Target, UDP-4-amino-4,6-dideoxy-N-acetyl-beta-L-altrosamine N-acetyltransferase from Chromatiales (possibly one domain of it): MPLEPLTESDLELILPWRNAPAVRRAMLSHHEISLDEHRAWFARLQHDPSRRWYLFQDDTGTAQGVVYFTDIDTEQGSAFWGFYARPEAPSGTGLRILFAALNLAFTELGLHKLNGEVLADNQRSLHLHQKVGFSEEGRFREQHHDGAHRIDIVRLGLLASEWPEQCERLRARIVQLDELKS

Starting design, a 73-residue minibinder: PLTLEDYEDLLEELGDGSQANPELIRALEALLKQVKKFRKEVSKTETEKDLERIDKLIKEIEEEIEEMKREAS

The two are predicted to dock like this:
């Protein structure tokens, strides 16, 4: 059970992860948020069927990340997605979170297409999307202003029809990583 | 069977967000052993360019292991 719906009691645990500089930037936010702000946001989330947030737990039951889907459009079968990991998460955690998230997206949520938007200077996220088979679909020049610089936003997409092959490949890769670490 | 690209991806994935620790060093040493075995197995069948790419990968893994051992000491 790697993904469980986020609960109010999780908010204090994940707050430091949300406030890490790289995560704030990826969420298109420049400021740290308080626990009160996080709780207010969560209360609004409960009334918004277009958004789903999940806590990721590894095989030992340890919370290691957060997965989210936004702009869920059940008529079109599409959504946007993202995730962030606990800063101290073990090597390979990002790949495990991504695998779990994409399985949820294409099986449990039944999406036809999953969209990502990534700041152009976030090479780690761009590489990760490409590694799992997302295709670049556009680049929005200078779309984001971070308070100091204008930055392009890269748009990526993955179709449900593309996921079965990538799923098999990524499952094998996770096994290979586990074997190296044992 | 694993390809050269698979081995390159494994190195990158092992290094993702990690700090030096004994488990990671052992994983890199295991990877190095596999890549060296792969190098021997394909020495007569792969192009010179691909052999150079494998040798570069071996060197990268060795350097990563050395750096991590230095941080631990």
């Amino acid at each position: 059970m790697p993904l469980e719906p986020l609960t109010e009691s999780d908010l204090e645990l994940i707050l430091p992860w949300r406030n890490a500089p790289a995560v704030r930037r990826a969420m298109l936010s420049h400021h740290e948020i308080s626990l009160d702000e996080h709780r207010a946001w969560f209360a609004r989330l409960q009334h918004d069927p277009s958004r789903r947030w999940y806590l990721f737990q590894d095989d030992t039951g340890t919370a290691q990340g957060v997965v989210y889907f936004t702009d869920i459009d059940t008529e079109q079968g599409s959504a946007f997605w993202g995730f962030y990991a606990r800063p101290e998460a073990p090597s390979g955690t990002g790949l495990r979170i991504l695998f779990a998230a994409l399985n949820l997206a294409f099986t449990e949520l039944g999406l036809h297409k999953l969209n990502g938007e990534v700041l152009a200077d976030n090479q780690r996220s761009l590489h990760l999307h490409q590694k799992v088979g997302f295709s670049e679909e556009g680049r929005f020049r200078e779309q984001h202003h971070d308070g100091a610089h204008r930055i392009d936003i890269v748009r990526l997409g993955l179709l449900a029809s593309e996921w079965p092959e990538q799923c098999e490949r990524l499952r094998a890769r996770i096994v290979q990583l586990d074997e190296l670490k044992s | 069977p694993l390809t050269l690209e698979d081995y390159e991806d494994l190195l990158e994935e092992l290094g993702d967000g990690s700090q030096a620790n004994p488990e990671l060093i052992r994983a890199l040493e295991a990877l190095l052993k596999q890549v060296k075995k792969f190098r021997k197995e394909v020495s007569k069948t792969e192009t010179e360019k691909d052999l150079e790419r494998i040798d570069k990968l071996i060197k990268e893994i060795e350097e990563e292991i050395e750096e991590m051992k230095r941080e631990a000491s």

The site included the target's C-terminal helix, which presented Arg173, Leu177, Leu180 and Lys181, a second helix bearing Arg124, His127 and Lys131, and a loop containing Ser91. The starting binder met this surface mainly with its first helix. There, Asp6, Asp9, Glu12 and Glu13 formed salt bridges with the target's Arg173 or Lys131, while Leu10 and Leu14 lay against the C-terminal helix. In the following loop, Asp16 paired with the target's Arg124, and the binder's second helix rested on Leu180 and Lys181 through Glu23, Ala27 and Leu31.

All structures and effects on binding were computed, and none was measured. Each mutant was made from the best design so far and compared with it. Replacements are numbered along the binder.

The binder was first altered by p.Leu10Lys, and its predicted grip on the target was greatly loosened. Leu10, in the first helix, had packed against the target's Arg173, Leu177 and Leu180. With lysine there, the binder could not be placed on the target with confidence. A positive charge would be poorly accommodated between leucines and next to an arginine, which probably accounted for the loss. The starting design was kept.

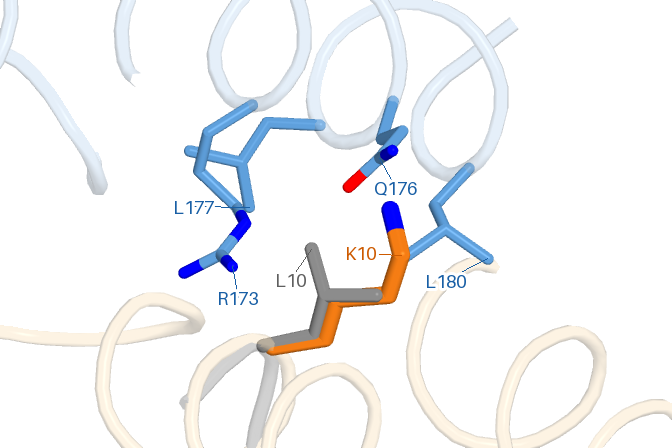
The p.Leu10Lys mutant laid onto the earlier design's pose, with the old side chain in gray, the new one in orange and the target's Arg173, Gln176, Leu177 and Leu180 in blue. These views use one predicted model apiece and draw its polar contacts as dashes; the discussion ignores those that don't recur across predictions.

Mutant p.Ala27Glu gave a large loss of predicted affinity. Ala27, in the second helix, had sat against the target's Leu180 and Lys181, and the mutant yielded no reliable model of the complex. Although glutamate could in principle pair with Lys181, the result suggested that this spot was too tight or too nonpolar for a longer, charged side chain. The replacement was dropped.

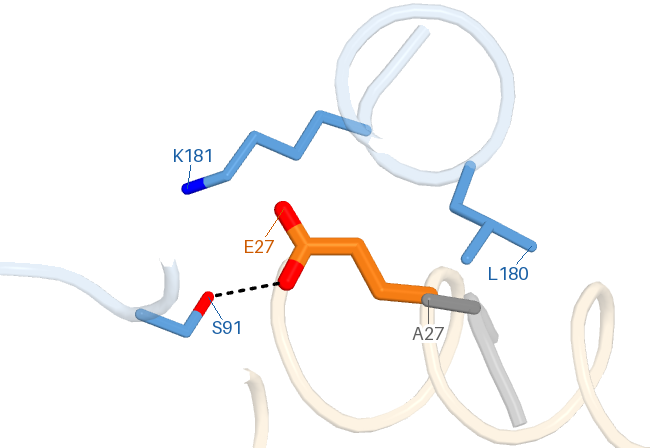
Replacement p.Ala27Glu, shown with the target's Ser91, Leu180 and Lys181.

Under p.Glu13Trp, the modelled interface became much stronger. Glu13, in the first helix, had formed salt bridges with the target's Lys131 and Arg173, packed on Arg173 and Leu177, and made a backbone hydrogen bond with Ser91. Tryptophan gave up the polar interactions but still packed against Lys131, Arg173 and Leu177, and it also reached Leu95, Leu98 and Leu128. Elsewhere, the binder's Asp6 began to pack on Arg173, and its Leu14 lost contact with Lys181.

The target thus appeared to offer a leucine-lined pocket with basic residues at its rim. Glutamate had engaged mainly the rim, whereas the large indole ring could bury nonpolar surface within, which was probably worth more than the salt bridges. This mutant became the best design so far.

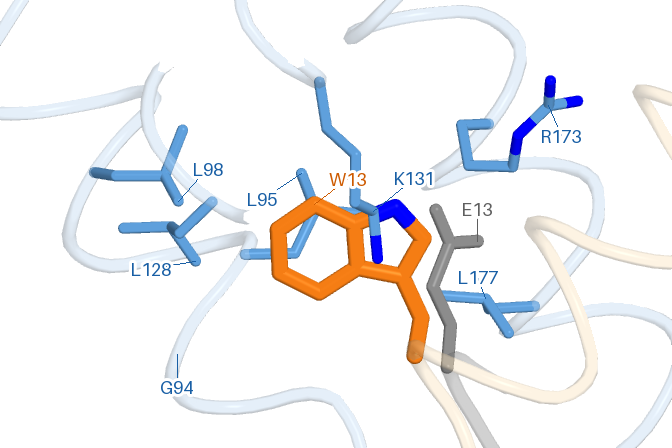
Replacement p.Glu13Trp, shown with the target's Gly94, Leu95, Leu98, Leu128, Lys131, Arg173 and Leu177.

With p.Asp6Leu/p.Asp9Tyr in place, predicted binding was far weaker than for the best design so far. Both aspartates, in the first helix, had packed on the target's Arg173 and formed salt bridges with it, and Asp9 had also paired with Lys131. No dependable binding mode was found for the mutant. Removing both negative charges from this basic patch was a likely cause, although the share of each replacement could not be separated. Neither was retained.

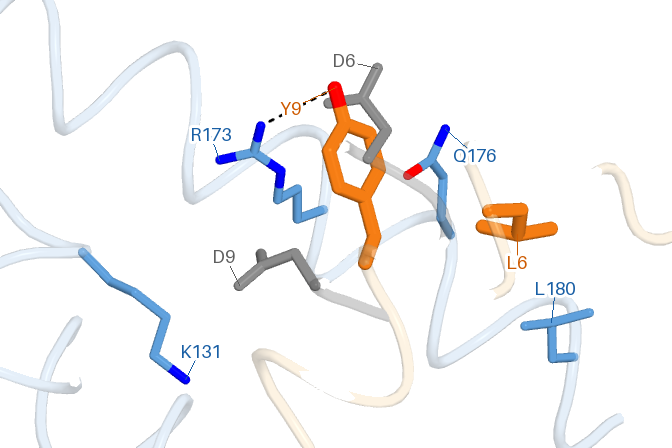
Replacements p.Asp6Leu/p.Asp9Tyr, shown with the target's Lys131, Arg173, Gln176 and Leu180.

The binder was next altered by p.Leu2Met/p.Leu10Ala, which sharply loosened its computed grip. Leu2, near the N-terminus, had only grazed the target's Gln176, whereas Leu10 had packed against Arg173, Gln176, Leu177 and Leu180. The position of the mutant on the target was uncertain. Alanine is nonpolar but probably too short to fill the space left by leucine, making position 10 the likelier source of the loss, though this pair did not isolate it. Both replacements were discarded.

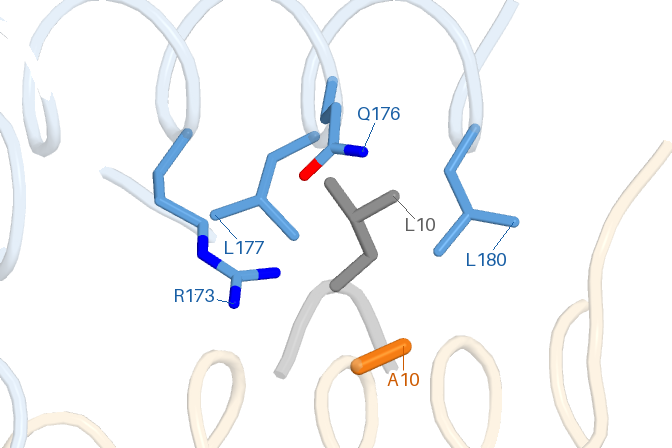
Replacement p.Leu10Ala, shown with the target's Arg173, Gln176, Leu177 and Leu180.

Mutant p.Glu71Gln left predicted affinity about level. Position 71 lay in the binder's third helix, and neither glutamate nor glutamine made a steady contact with the target. Removing a charge away from the interface apparently mattered little, and Glu71 was kept.

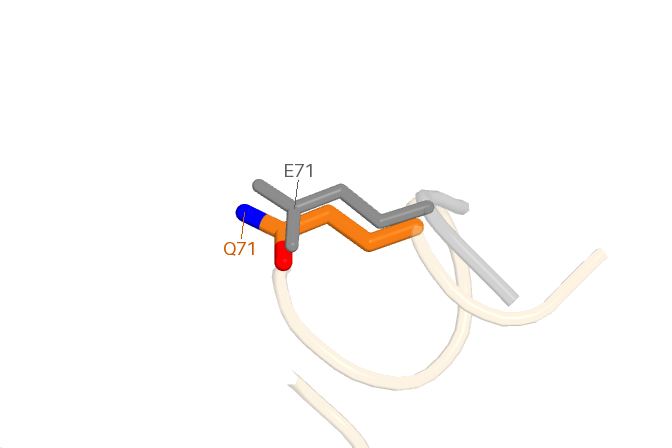
Replacement p.Glu71Gln, with no target residue close enough to be drawn.

Under p.Leu10Arg/p.Gln19Gly, the predicted interface became much weaker, and no trustworthy complex was obtained. Gln19, in the loop after the first helix, had made no lasting contact with the target. Arginine at position 10 would, like lysine, bring a positive charge to the target's Arg173, Leu177 and Leu180, where leucine had packed. This was the more plausible explanation, although extra loop flexibility from glycine could not be excluded. The pair was not carried forward.

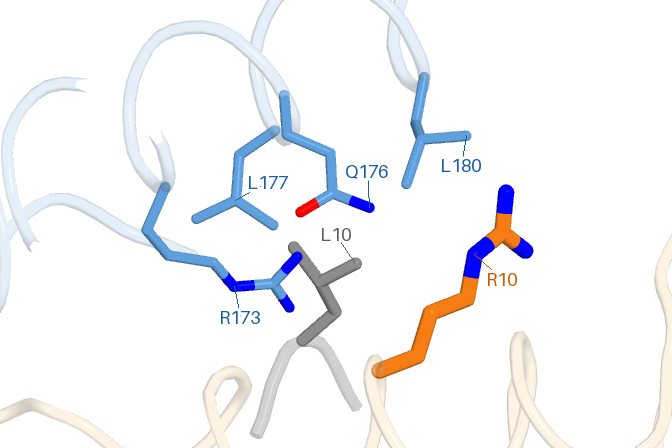
Replacement p.Leu10Arg, shown with the target's Arg173, Gln176, Leu177 and Leu180.

With p.Asn21Ser/p.Lys37Ala in place, predicted binding was stronger than for the best design so far. Neither position 21, in the loop, nor position 37, in the second helix, touched the target steadily before or after the change, so the contacts did not explain the gain. An effect on the binder's own conformation was possible, but could not be assigned to either replacement. Both were carried forward alongside Trp13.

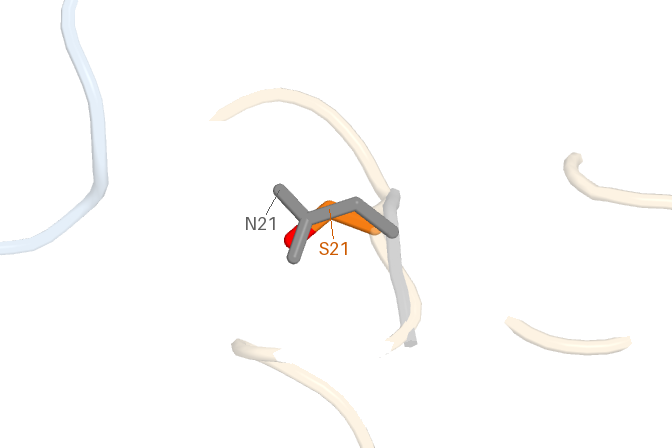
Replacement p.Asn21Ser, with no target residue close enough to be drawn.

The binder was then altered by p.Ser18Ala/p.Ala30Lys, and its modelled grip was tightened. Ser18, in the loop, had packed on the target's Ser91 and hydrogen-bonded to it, whereas alanine only brushed that residue. In the second helix, Lys30 kept the packing on Leu180 that Ala30 had provided and added a hydrogen bond to the backbone of the target's Ser182.

Lysine can lay its aliphatic stem against a leucine while its amino group reaches a polar partner, which may have suited this edge of the site. Since the replacements were made together, neither could be credited alone. The mutant became the best design so far.

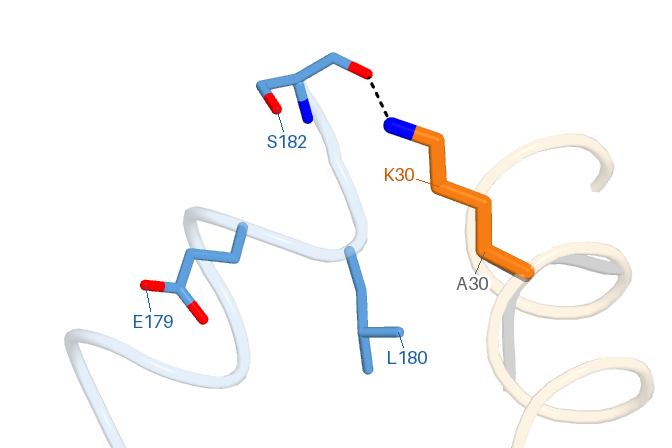
Replacement p.Ala30Lys, shown with the target's Glu179, Leu180 and Ser182.

Mutant p.Glu5Ser showed roughly unchanged predicted affinity. Although position 5 lay in the first helix beside Asp6, neither glutamate nor serine engaged the target consistently. Negative charge on this helix therefore seemed to count mainly where it met a basic partner. Glu5 was retained.

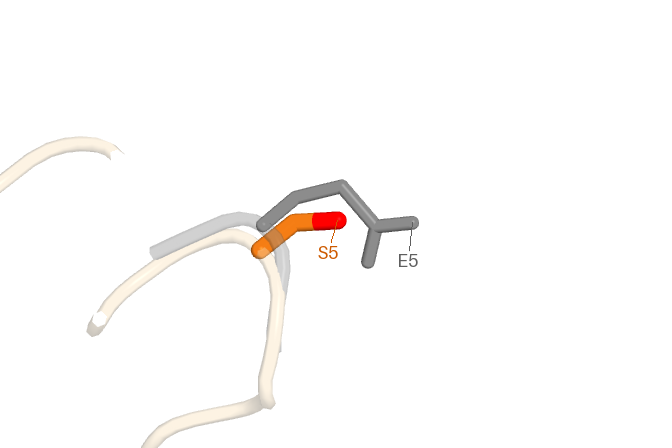
Replacement p.Glu5Ser, with no target residue close enough to be drawn.

Under p.Glu23Phe, the computed interface became weaker. Glu23, in the second helix, had been in only marginal contact with the target's Lys181, and phenylalanine found no steady partner. So small a change in contacts did not readily explain the loss. The glutamate may have supplied some longer-range attraction to the lysine, while the aromatic ring had no pocket to enter. The replacement was rejected.

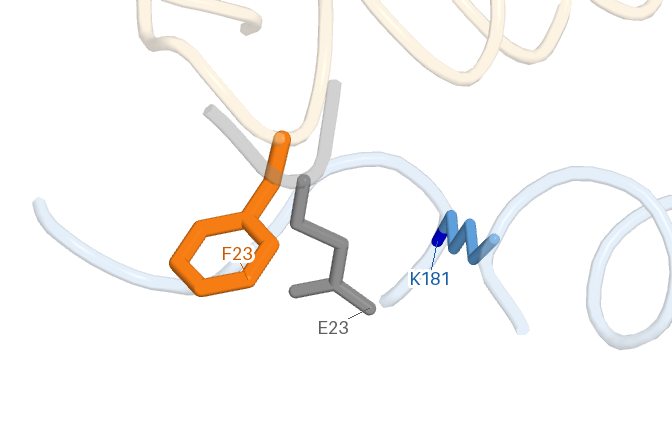
Replacement p.Glu23Phe, shown with the target's Lys181.

With p.Leu24His in place, predicted binding was about the same as for the best design so far. Leu24, in the second helix, had packed on the target's Ser91, and histidine made no persistent contact. Packing against this small, polar loop residue apparently contributed little. Leu24 stayed in the design.

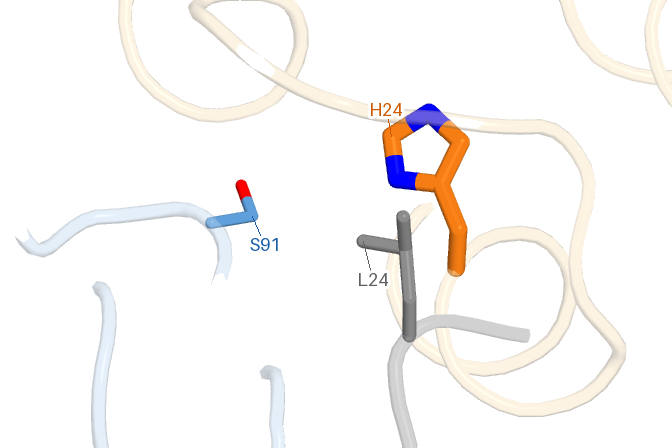
Replacement p.Leu24His, shown with the target's Ser91.

The binder was altered by p.Leu10Gln, and its predicted grip was greatly loosened. In the best design so far, Leu10 had packed against the target's Arg173, Gln176 and Leu177. Glutamine packed on Arg173 and Leu180 and formed a hydrogen bond with Gln176, but lost the contact with Leu177. The new hydrogen bond evidently did not compensate.

Because glutamine is uncharged and close to leucine in size, charge repulsion alone could not account for the sensitivity of this position. Taken with the lysine, arginine and alanine mutants, the result pointed to a need for both nonpolar character and sufficient bulk. Leu10 was kept.

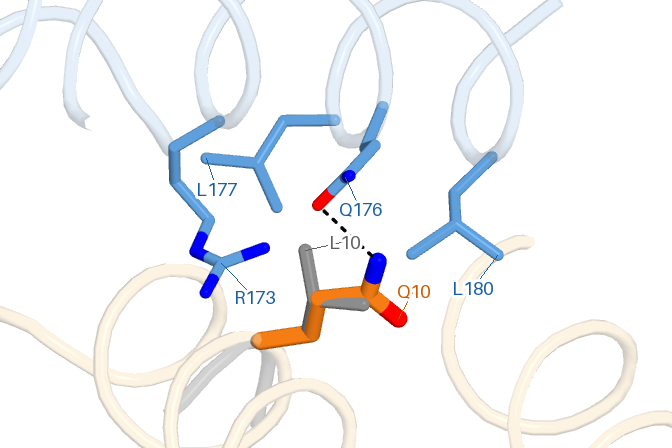
Replacement p.Leu10Gln, shown with the target's Arg173, Gln176, Leu177 and Leu180.

Mutant p.Leu24Asn was about equal to the best design so far in predicted affinity. Where leucine had packed on the target's Ser91, asparagine made only glancing contact with Ser91 and Lys181, and the binder's Gln19 gained a hydrogen bond to the backbone of the target's Pro87. As with histidine, a polar residue was tolerated, consistent with a peripheral role for position 24. The replacement was not adopted.

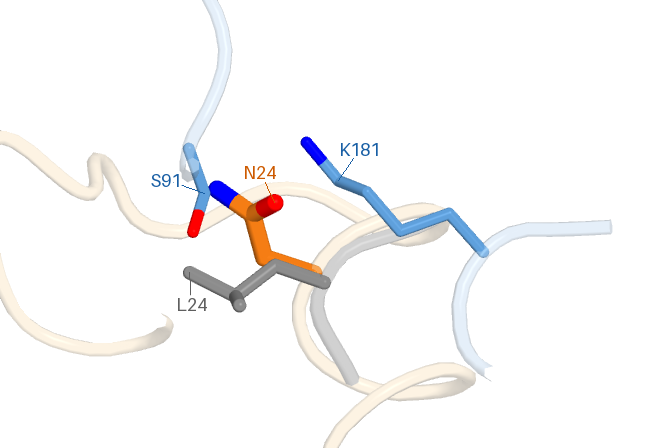
Replacement p.Leu24Asn, shown with the target's Ser91 and Lys181.

Under p.Leu14Trp, the predicted interface became much weaker. Leu14, at the end of the first helix, had packed on the target's Leu177 and made a backbone hydrogen bond with Ser91. The tryptophan mutant had no well-defined position on the target. Unlike its neighbour at position 13, this residue probably faced no cavity large enough for an indole ring, so the added bulk may have disturbed the fit. Leu14 was retained.

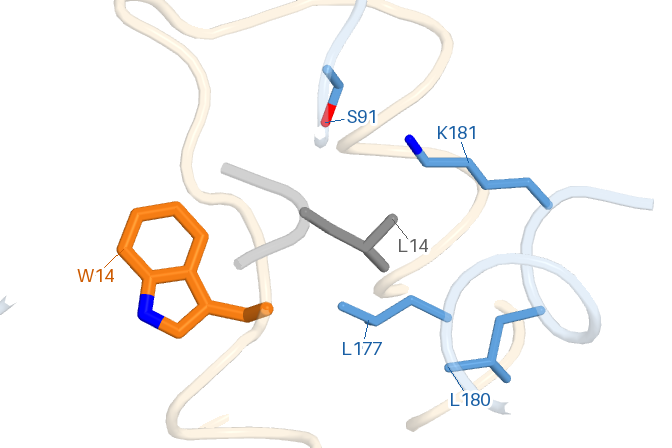
Replacement p.Leu14Trp, shown with the target's Ser91, Leu177, Leu180 and Lys181.

With p.Asp6Met in place, modelled binding was weaker than for the best design so far. Asp6 had both packed on the target's Arg173 and formed a salt bridge with it. Methionine packed on Arg173 and Gln176 but could not supply the charge. The binder's Leu10 and Trp13 also lost their packing on Arg173, while its Leu10, Glu12 and Leu14 gained packing on the target's Leu180, His127 and Lys181, respectively.

The aspartate may therefore have held Arg173 where the binder's nonpolar residues could lie against it. This reading also fitted the earlier loss with p.Asp6Leu/p.Asp9Tyr. Asp6 was kept.

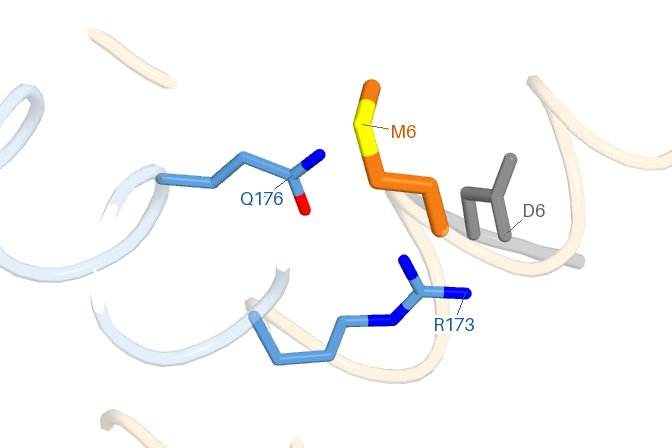
Replacement p.Asp6Met, shown with the target's Arg173 and Gln176.

The binder was altered by p.Trp13Asp/p.Asp16Trp, and its computed grip was greatly loosened. Asp13 formed salt bridges with the target's Lys131 and Arg173 and packed on Leu177, much as the original glutamate had, but it lacked the contacts of Trp13 with Leu95, Leu98, Leu128 and Val132. In the loop, Trp16 exchanged the salt bridge with the target's Arg124 for packing on Phe83, Gly94, Arg124 and Leu128. The binder's Asp6 stopped packing on Arg173, while its Leu10 and Leu14 gained contact with Leu180 and its Glu12 with His127.

A tryptophan in the loop thus did not appear to substitute for one in the pocket. Emptying the pocket was the likely main cause, given the earlier result at position 13, but the effect of Trp16 alone remained unknown. Neither replacement was kept.

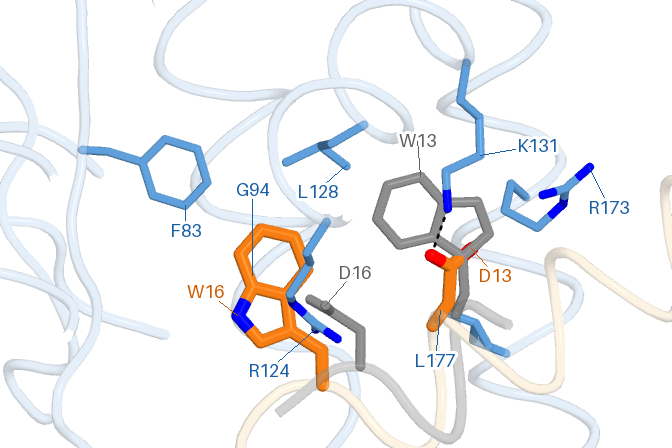
Replacements p.Trp13Asp/p.Asp16Trp, shown with the target's Phe83, Gly94, Arg124, Leu128, Lys131, Arg173 and Leu177.

The best design overall carried p.Glu13Trp/p.Ser18Ala/p.Asn21Ser/p.Ala30Lys/p.Lys37Ala. Its interface was modelled with confidence, and its predicted binding was far stronger than that of the starting design.

Final design: PLTLEDYEDLLEWLGDGAQASPELIRALEKLLKQVKAFRKEVSKTETEKDLERIDKLIKEIEEEIEEMKREAS

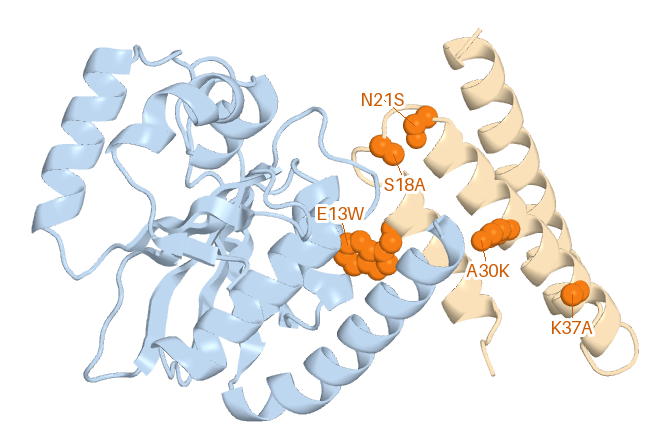
The whole final complex, with the target in pale blue, the binder in pale orange and the side chains that differ from the start as orange spheres.

Overall, the predictions favored a binder whose first helix combined a nonpolar centre with acidic flanks. At position 13, they favored a large aromatic side chain, tryptophan, in the pocket formed by the target's Leu95, Leu98, Leu128, Val132 and Leu177. Leucine was preferred at positions 10 and 14, against the target's C-terminal helix. Around these, the best models paired the binder's Asp6, Asp9 and Glu12 with the target's Arg173 or Lys131, and its Asp16 with Arg124, although only Asp6 was tested alone. On the second helix, a small residue at position 27 suited the target's Leu180 and Lys181. Lys30 and Leu31 also covered Leu180, the former having arrived as part of a favorable pair.

The predictions argued against an acid at position 13, a charged, polar or probably a very small residue at position 10, tryptophan at position 14, phenylalanine at position 23, glutamate at position 27, and removal of the charge at position 6. Positions 5, 24 and 71 tolerated the replacements tried. Added bulk was favored where the target had a pocket to receive it, and acidic residues where they met its basic rim.